Reading an Antibody Interface on an RNA-Directed DNA Polymerase

A phenylalanine sits where a helix gives way to a loop, offering its ring to both chains of an antibody Fv. It belongs to our target, an RNA-directed DNA polymerase from Pseudomonadota, possibly a single domain of it. All structures and binding effects here are computed, not measured.

Target sequence: MRQTIRGWHLQLKCDKSLADLSAMFNPILRGWHQYYGRFYESAMSAVWRHLNDYLTRWLMRKHKRRARHKTRARQALGRLAQKFPEAFWHWRLGCVPKAG

Starting antibody: VH: EVQLVESGGGLVQPGGSLRLSCAASGFTFSYSFMNWVRQAPGKGLEWVGEIRNKPRSYTTHYAESVKGRFTISRDDSKNSLYLQMNSLKTEDTAVYYCARYEYDPDSRYPRRLGFDPWGQGTTVTVSS VL: DIVMTQTPLSLSVTPGQPASISCKSSQSLLNEFGKTDLNWVLQKPGQSPQRLIYEASKRLSGVPDRFSGSGSGTDFTLKISRVEAEDVGVYYCMQDDDLYTFGQGTKLEIK

Folding the sequences together gives this model.
């Protein structure tokens, strides 16, 4: 799972939108949760946190002026997760970036 | 057979308190984000507040007109939503609906589907 | 808070004729995913509200195709191509971009 997420990073380009990433990843994330999540919930939490860090770094790359502001990027992503709890499958489970 | 049924409405004096209940059936209540919406006599719909689910820490949000006076709670074991109304005013007179805010569970991307279902409503009258 | 303004507030229509209801928001309802957070809701006489349209233009399952939504940004329209007797009621626009706000409602009556 973590290696698959790293593979997504290598394939992702700054021209992708959050909506594009949501559409690409959610079926996979749902499948992982359905297959592993009932019995391996704590291990899945680590995977979800890794995905949130990946999304934060992707956001920083889209806004190169803000590359030194990982905290601000994470907080912005946290605010999106509050507004759009459905945007990524793991956000529906409460595994969201800290907004503050 | 997705259903919401409100109860607990009645006549209350200004400054009084009242607790409304909403019984849910036909869906997994514990996963849902639940809302209260009211309608004053002859007026339009007004959102009152929202309570989220356990994974979202039961976070609540309120309309400015009711903040500090109303409290939304839920009991997932009883499939029940509650509205505690304190310091009632005559302008709180309304039919109170409970409603579920629905997201598309089968979409590849997020879709917001609005409120469904709505309960039948329960009437609160605040009068001297 | 996002303010939602509907016009007209009341509308009387001969059966079989079209109807048009306007809704304006105080700010753009375009969300971060490129979708428009605008809903249309109908409350028939003596009934609870029911949803019609989400994302400004998309009909929910079971909504007749004579209902169509359009608009973007801050200006939105609900059209009924041929009004029928069961369409009587109060129509609300509702934003779900920042919590929830309803318009004042438009009462549709049959002549």

H: and L: mark the antibody's heavy and light chains, and target residues have no prefix. Numbering is sequential along each chain. Each step mutates the running best, initially the starting antibody.

Step 1. H:Phe33 in CDR-H1 rests on Pro85, and H:Arg52 in CDR-H2 hydrogen-bonds to the Gln82 backbone. Does the variant with H:Phe33Pro and H:Arg52Phe lose affinity for the target?

Prediction: Yes, affinity is lost. The complex cannot be modelled reliably, so contacts offer no explanation, though proline might distort CDR-H1.

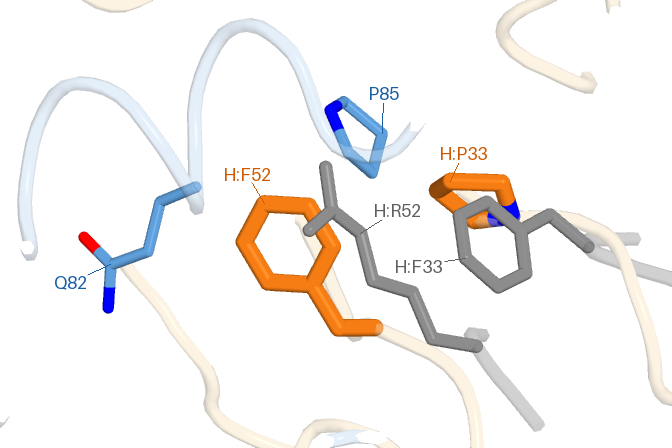
H:Phe33Pro and H:Arg52Phe near Gln82 and Pro85, with old side chains gray, new ones orange and target residues blue. Dashes in these pictures mark polar contacts in a single prediction; the text goes by what most predictions agree on, which may be fewer bonds.

Step 2. In CDR-H3, H:Pro105 only grazes Arg30 and Arg92, as H:Tyr109 does Ser22. Would you expect H:Pro105Tyr with H:Tyr109Pro to help this binder engage the target?

Prediction: Yes, it should help, and both mutations carry forward. H:Tyr105 bonds through its backbone to Arg30 and lies against Glu86, Trp89 and Arg92, while H:Pro109 skims the surface. The new contacts plausibly outweigh those lost elsewhere, though either mutation could contribute.

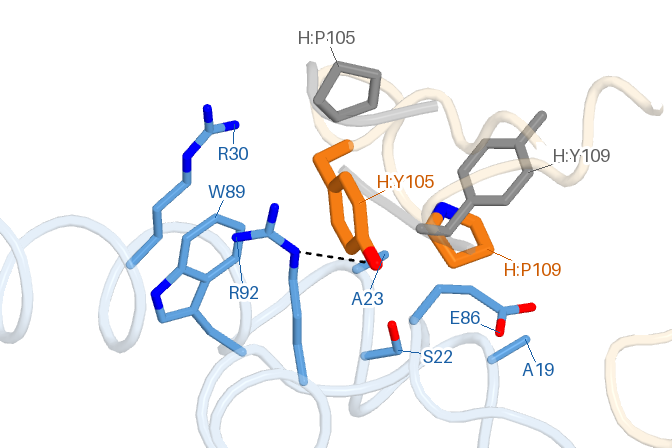
H:Pro105Tyr and H:Tyr109Pro with Ser22, Arg30, Glu86, Trp89 and Arg92.

Step 3. In CDR-L1, L:Phe33 covers Leu18, Ala19, Phe84 and Ala87, while L:Gly34 has no lasting contact. Does L:Phe33Leu with L:Gly34Glu compromise binding relative to the running best?

Prediction: No, it's an improvement, and both are kept. L:Leu33 covers the same patch plus Glu86. L:Glu34 hydrogen-bonds to Ser17 and leans on Ala19, which may more than repay its closeness to the negative Asp20.

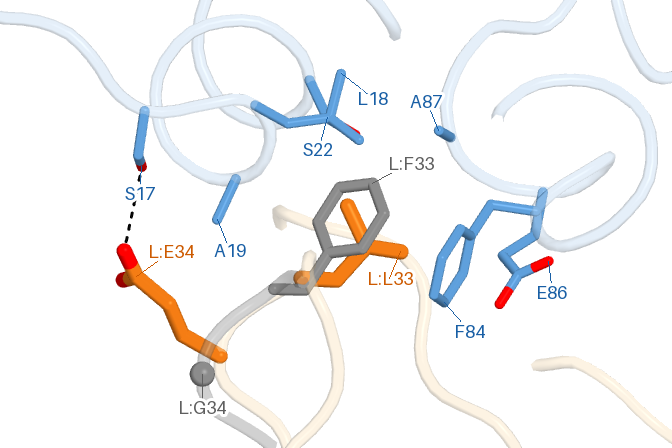
L:Phe33Leu and L:Gly34Glu with Ser17, Leu18, Ala19, Phe84 and Glu86.

Step 4. H:Pro110 in CDR-H3 touches Glu86, while L:Glu32 in CDR-L1 meets Leu80 and Phe84 and forms a salt bridge with Lys83. Weaker or stronger: the binder with H:Pro110Glu and L:Glu32Ile?

Prediction: Much weaker. H:Glu110 bonds to Asn26 and L:Ile32 adds contact with Leu18, but the salt bridge disappears. That loss, or placing an acid near Glu86, could be responsible.

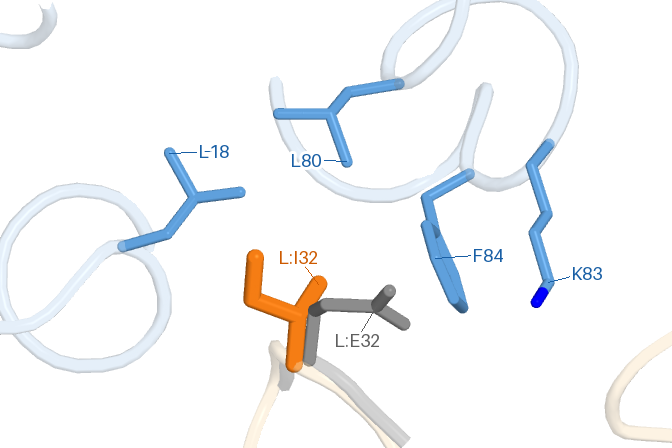
L:Glu32Ile among Leu18, Leu80, Lys83 and Phe84.

Step 5. H:Tyr31 in CDR-H1 bonds to Arg92 through its backbone, and H:Tyr105 now does so through its hydroxyl. Does the variant with H:Tyr31Arg and H:Tyr105Phe lose affinity?

Prediction: No, affinity is preserved, and the running best stands. H:Arg31 scarcely reaches Arg92, while H:Phe105 retains the ring contacts and the backbone bond to Arg30. Both bonds to Arg92 therefore seem dispensable.

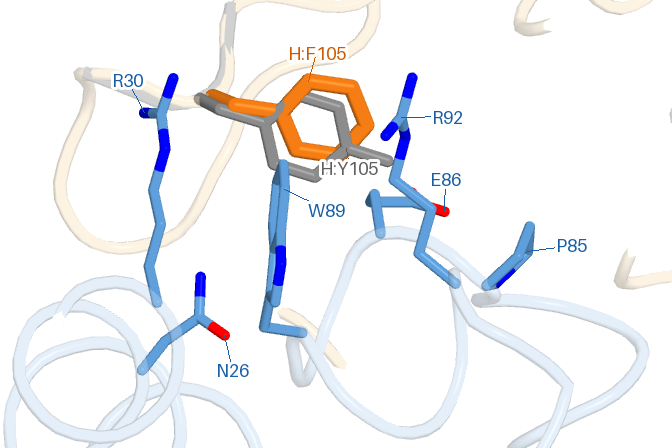
H:Tyr105Phe beside Arg30, Glu86, Trp89 and Arg92.

Step 6. H:Tyr103 in CDR-H3 rests on Glu86, and H:Tyr105 links Arg30 and Arg92. Would you expect H:Tyr103His with H:Tyr105Lys to help engagement?

Prediction: No, it should hinder it. H:His103 still meets Glu86, but H:Lys105 loses the bonds to both arginines and brings a positive charge close to them. Repulsion is a likely cause, although the histidine may share the blame.

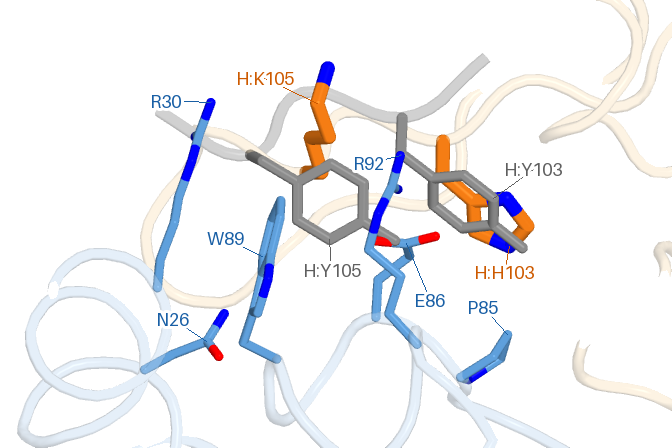
H:Tyr103His and H:Tyr105Lys with Arg30, Glu86, Trp89 and Arg92.

Step 7. H:Asn53 in CDR-H2 brushes Arg92, and H:Pro110 sits against Glu86. Does H:Asn53Phe with H:Pro110Ser compromise binding?

Prediction: No, it matches the running best, which stays. H:Phe53 settles against Arg92, and H:Ser110 hydrogen-bonds to Asn26 and the Glu86 backbone. New polar bonds may merely replace bonds to water, so added contacts need not bring a gain.

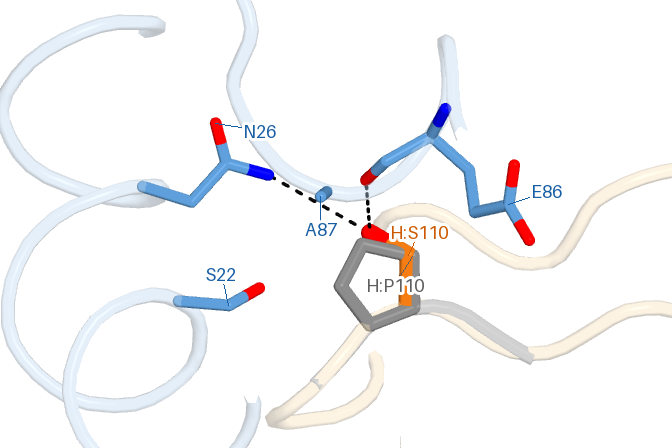
H:Pro110Ser near Ser22, Asn26, Glu86 and Ala87.

Step 8. H:Arg56 in CDR-H2 bonds to the backbones of Ala81 and Trp91, and L:Glu34 bonds to Ser17. Weaker or stronger: the binder with H:Arg56Asn and L:Glu34Asp?

Prediction: Weaker. H:Asn56 bonds to the Arg92 backbone instead, and L:Asp34 keeps only its contact with Ala19. Both side chains appear too short for the former partners, and their effects cannot be separated.

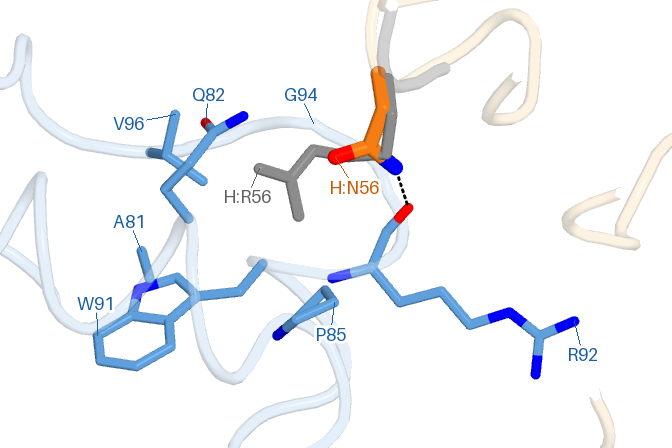
H:Arg56Asn with Ala81, Gln82, Trp91 and Arg92.

Step 9. H:Arg52 holds the Gln82 backbone and touches Pro85, while H:Tyr105 lies against Glu86, Trp89 and Arg92. Does the variant with H:Arg52Leu and H:Tyr105Trp lose affinity?

Prediction: No, affinity holds level, and neither is adopted. H:Leu52 falls out of contact, while H:Trp105 keeps the Arg30 bond and extends to Pro85. Either the binder's arginine contributes little or the larger ring compensates.

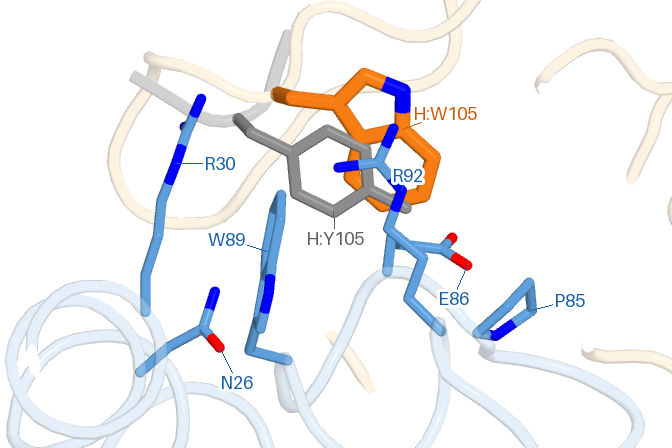
H:Tyr105Trp with Arg30, Pro85, Glu86, Trp89 and Arg92.

Step 10. H:Asn53 lies at the edge of Arg92, to which H:Tyr105 hydrogen-bonds. Would you expect H:Asn53Arg with H:Tyr105Phe to help?

Prediction: No, it should hinder engagement severely. H:Arg53 bonds to the Arg92 backbone but sets two positive charges side by side, and CDR-L1 loses some packing. Since H:Phe105 is tolerated in step 5, suspicion falls on the new arginine.

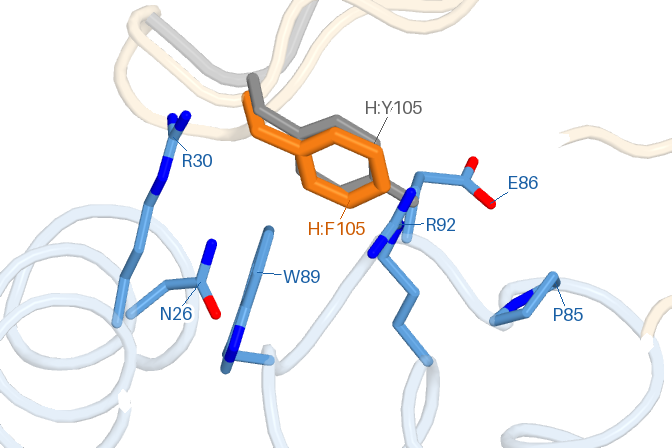
H:Tyr105Phe among Asn26, Arg30, Trp89 and Arg92.

Step 11. The H:Tyr31 backbone bonds to Arg92, and L:Glu34 meets Ser17 and Ala19 close to Asp20. Does H:Tyr31Glu with L:Glu34Trp compromise binding?

Prediction: No, it matches the running best without replacing it. H:Glu31 keeps the backbone bond, and L:Trp34 lies across Ser17 and Ala19. Packing and relief from Asp20 may offset the lost hydrogen bond to Ser17.

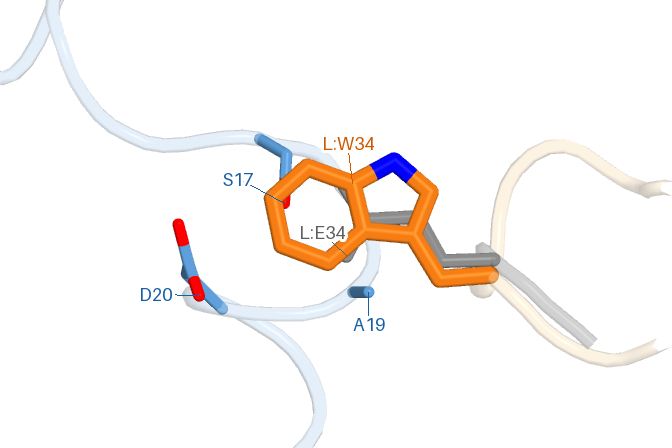
L:Glu34Trp beside Ser17, Ala19 and Asp20.

Step 12. H:Tyr31 contacts Arg92, and H:Arg56 spans the Ala81 and Trp91 backbones. Weaker or stronger: the binder with H:Tyr31Asp and H:Arg56Tyr?

Prediction: Neither, so the running best remains. H:Asp31 preserves the bond to Arg92. H:Tyr56 reaches both backbones and rests against Gln82, Pro85 and Trp91, suggesting that reach and hydrogen bonding matter more here than charge.

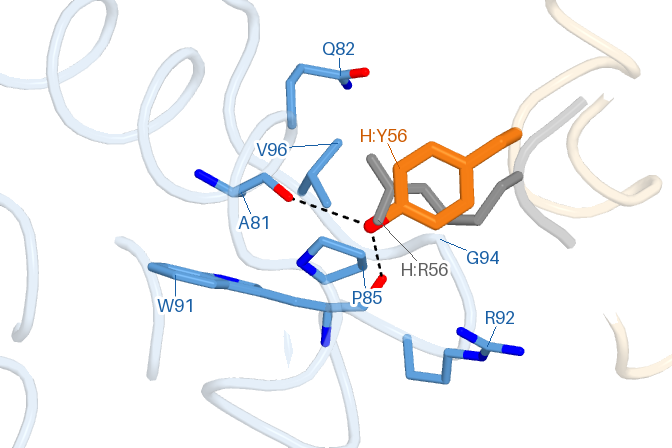
H:Arg56Tyr with Ala81, Gln82, Pro85 and Trp91.

Step 13. H:Tyr31 has its backbone bond to Arg92, whereas L:Asp37 in CDR-L1 has no consistent target partner. Does the variant with H:Tyr31Asp and L:Asp37Ala lose affinity?

Prediction: No, it gains affinity, and both carry forward. Contacts at these positions are unchanged and do not explain the gain, although H:Arg56 now leans on Arg92. H:Asp31 also appears in the level result of step 12, hinting at an indirect role for L:Ala37, but neither is tested alone.

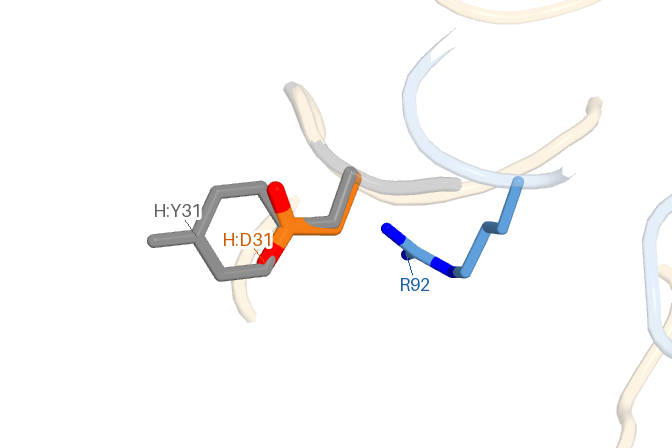
H:Tyr31Asp beside Arg92.

Step 14. H:Arg56 bonds to Ala81, Gln82 and Trp91, and H:Tyr105 to Arg30 and Arg92. Would you expect H:Arg56Gln with H:Tyr105Asp to help?

Prediction: No, engagement seems unaffected, and neither is kept. H:Gln56 bonds to the Trp91 and Arg92 backbones. H:Asp105 retains the Arg30 bond and forms a salt bridge with Arg92, which may make up for reduced packing.

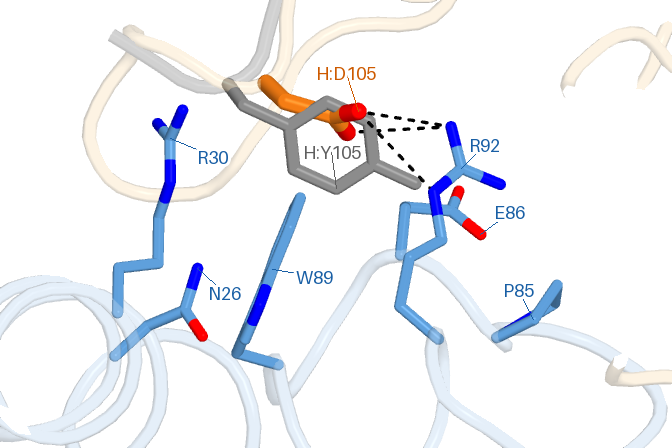
H:Tyr105Asp near Arg30, Trp89 and Arg92.

Step 15. In CDR-H3, H:Arg108 rests on Ala23 and Pro27, while H:Arg112 bonds to the Lys83 backbone, touches Phe84 and pairs with Glu86. Does H:Arg108Trp with H:Arg112Leu compromise binding?

Prediction: Yes, it compromises it. H:Trp108 finds Asn26, Pro27 and Trp89, but H:Leu112 hardly reaches Glu86, and the salt bridge from H:Asp106 to Arg30 also goes. The lost polar contacts probably outweigh the new packing.

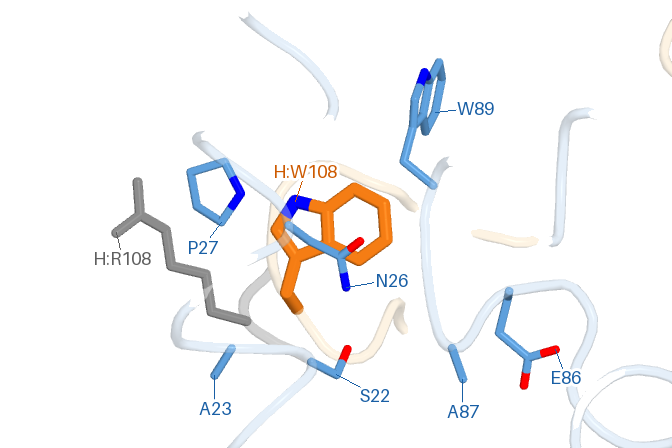
H:Arg108Trp with Ala23, Asn26, Pro27 and Trp89.

Step 16. H:Tyr105 lays its ring against Glu86, Trp89 and Arg92, and neighboring H:Asp106 pairs with Arg30. Weaker or stronger: the binder with H:Tyr105Ser and H:Asp106Glu?

Prediction: Neither, leaving the running best unchanged. H:Glu106 maintains the salt bridge, while H:Ser105 keeps only the backbone bond to Arg30. Every tolerated replacement for the tyrosine shares that bond, so it may matter more than the ring.

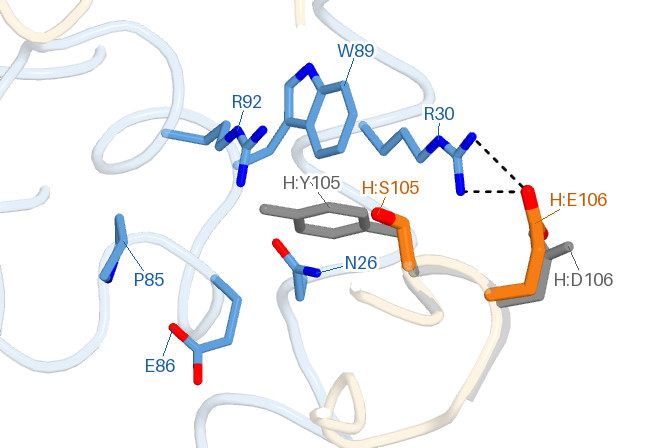
H:Tyr105Ser and H:Asp106Glu with Arg30, Glu86, Trp89 and Arg92.

The overall best is the design from step 13, carrying H:Tyr31Asp, H:Pro105Tyr, H:Tyr109Pro, L:Phe33Leu, L:Gly34Glu and L:Asp37Ala. It is predicted to bind far better than the start, and its interface is modelled with confidence.

Final antibody: VH: EVQLVESGGGLVQPGGSLRLSCAASGFTFSDSFMNWVRQAPGKGLEWVGEIRNKPRSYTTHYAESVKGRFTISRDDSKNSLYLQMNSLKTEDTAVYYCARYEYDYDSRPPRRLGFDPWGQGTTVTVSS VL: DIVMTQTPLSLSVTPGQPASISCKSSQSLLNELEKTALNWVLQKPGQSPQRLIYEASKRLSGVPDRFSGSGSGTDFTLKISRVEAEDVGVYYCMQDDDLYTFGQGTKLEIK

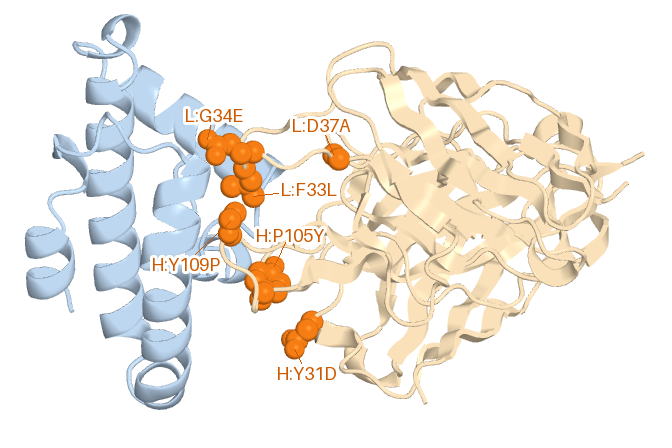
The whole final complex, with the target pale blue, the binder pale orange and side chains that differ from the start as orange spheres.

What does this target want from a binder? The predictions favor a grip on the stretch from Lys83 to Ala87, flanked by contacts with Arg30 and Arg92. In the best design, the acids L:Glu32 and L:Asp97 pair with Lys83, H:Arg112 pairs with Glu86, H:Phe33 covers Pro85, and the nonpolar L:Leu33 meets Leu18, Phe84 and Ala87.

At Arg30, they favor an acid at H:106 and a backbone hydrogen bond from H:105, where aromatic, acidic and small polar side chains all appear acceptable. H:56 seems to need a hydrogen-bonding side chain long enough to reach the Trp91 backbone, as arginine, tyrosine and glutamine are. L:34 suits one that reaches both Ser17 and Ala19, while H:31 is permissive.

The predictions argue against positive charge at H:53 or H:105, near the target's arginines, and against trading the salt bridges of L:Glu32 or H:Arg112 for nonpolar side chains. Proline at H:33 and glutamate at H:110 are also suspect. Because the mutations come in pairs, each of these preferences remains an inference.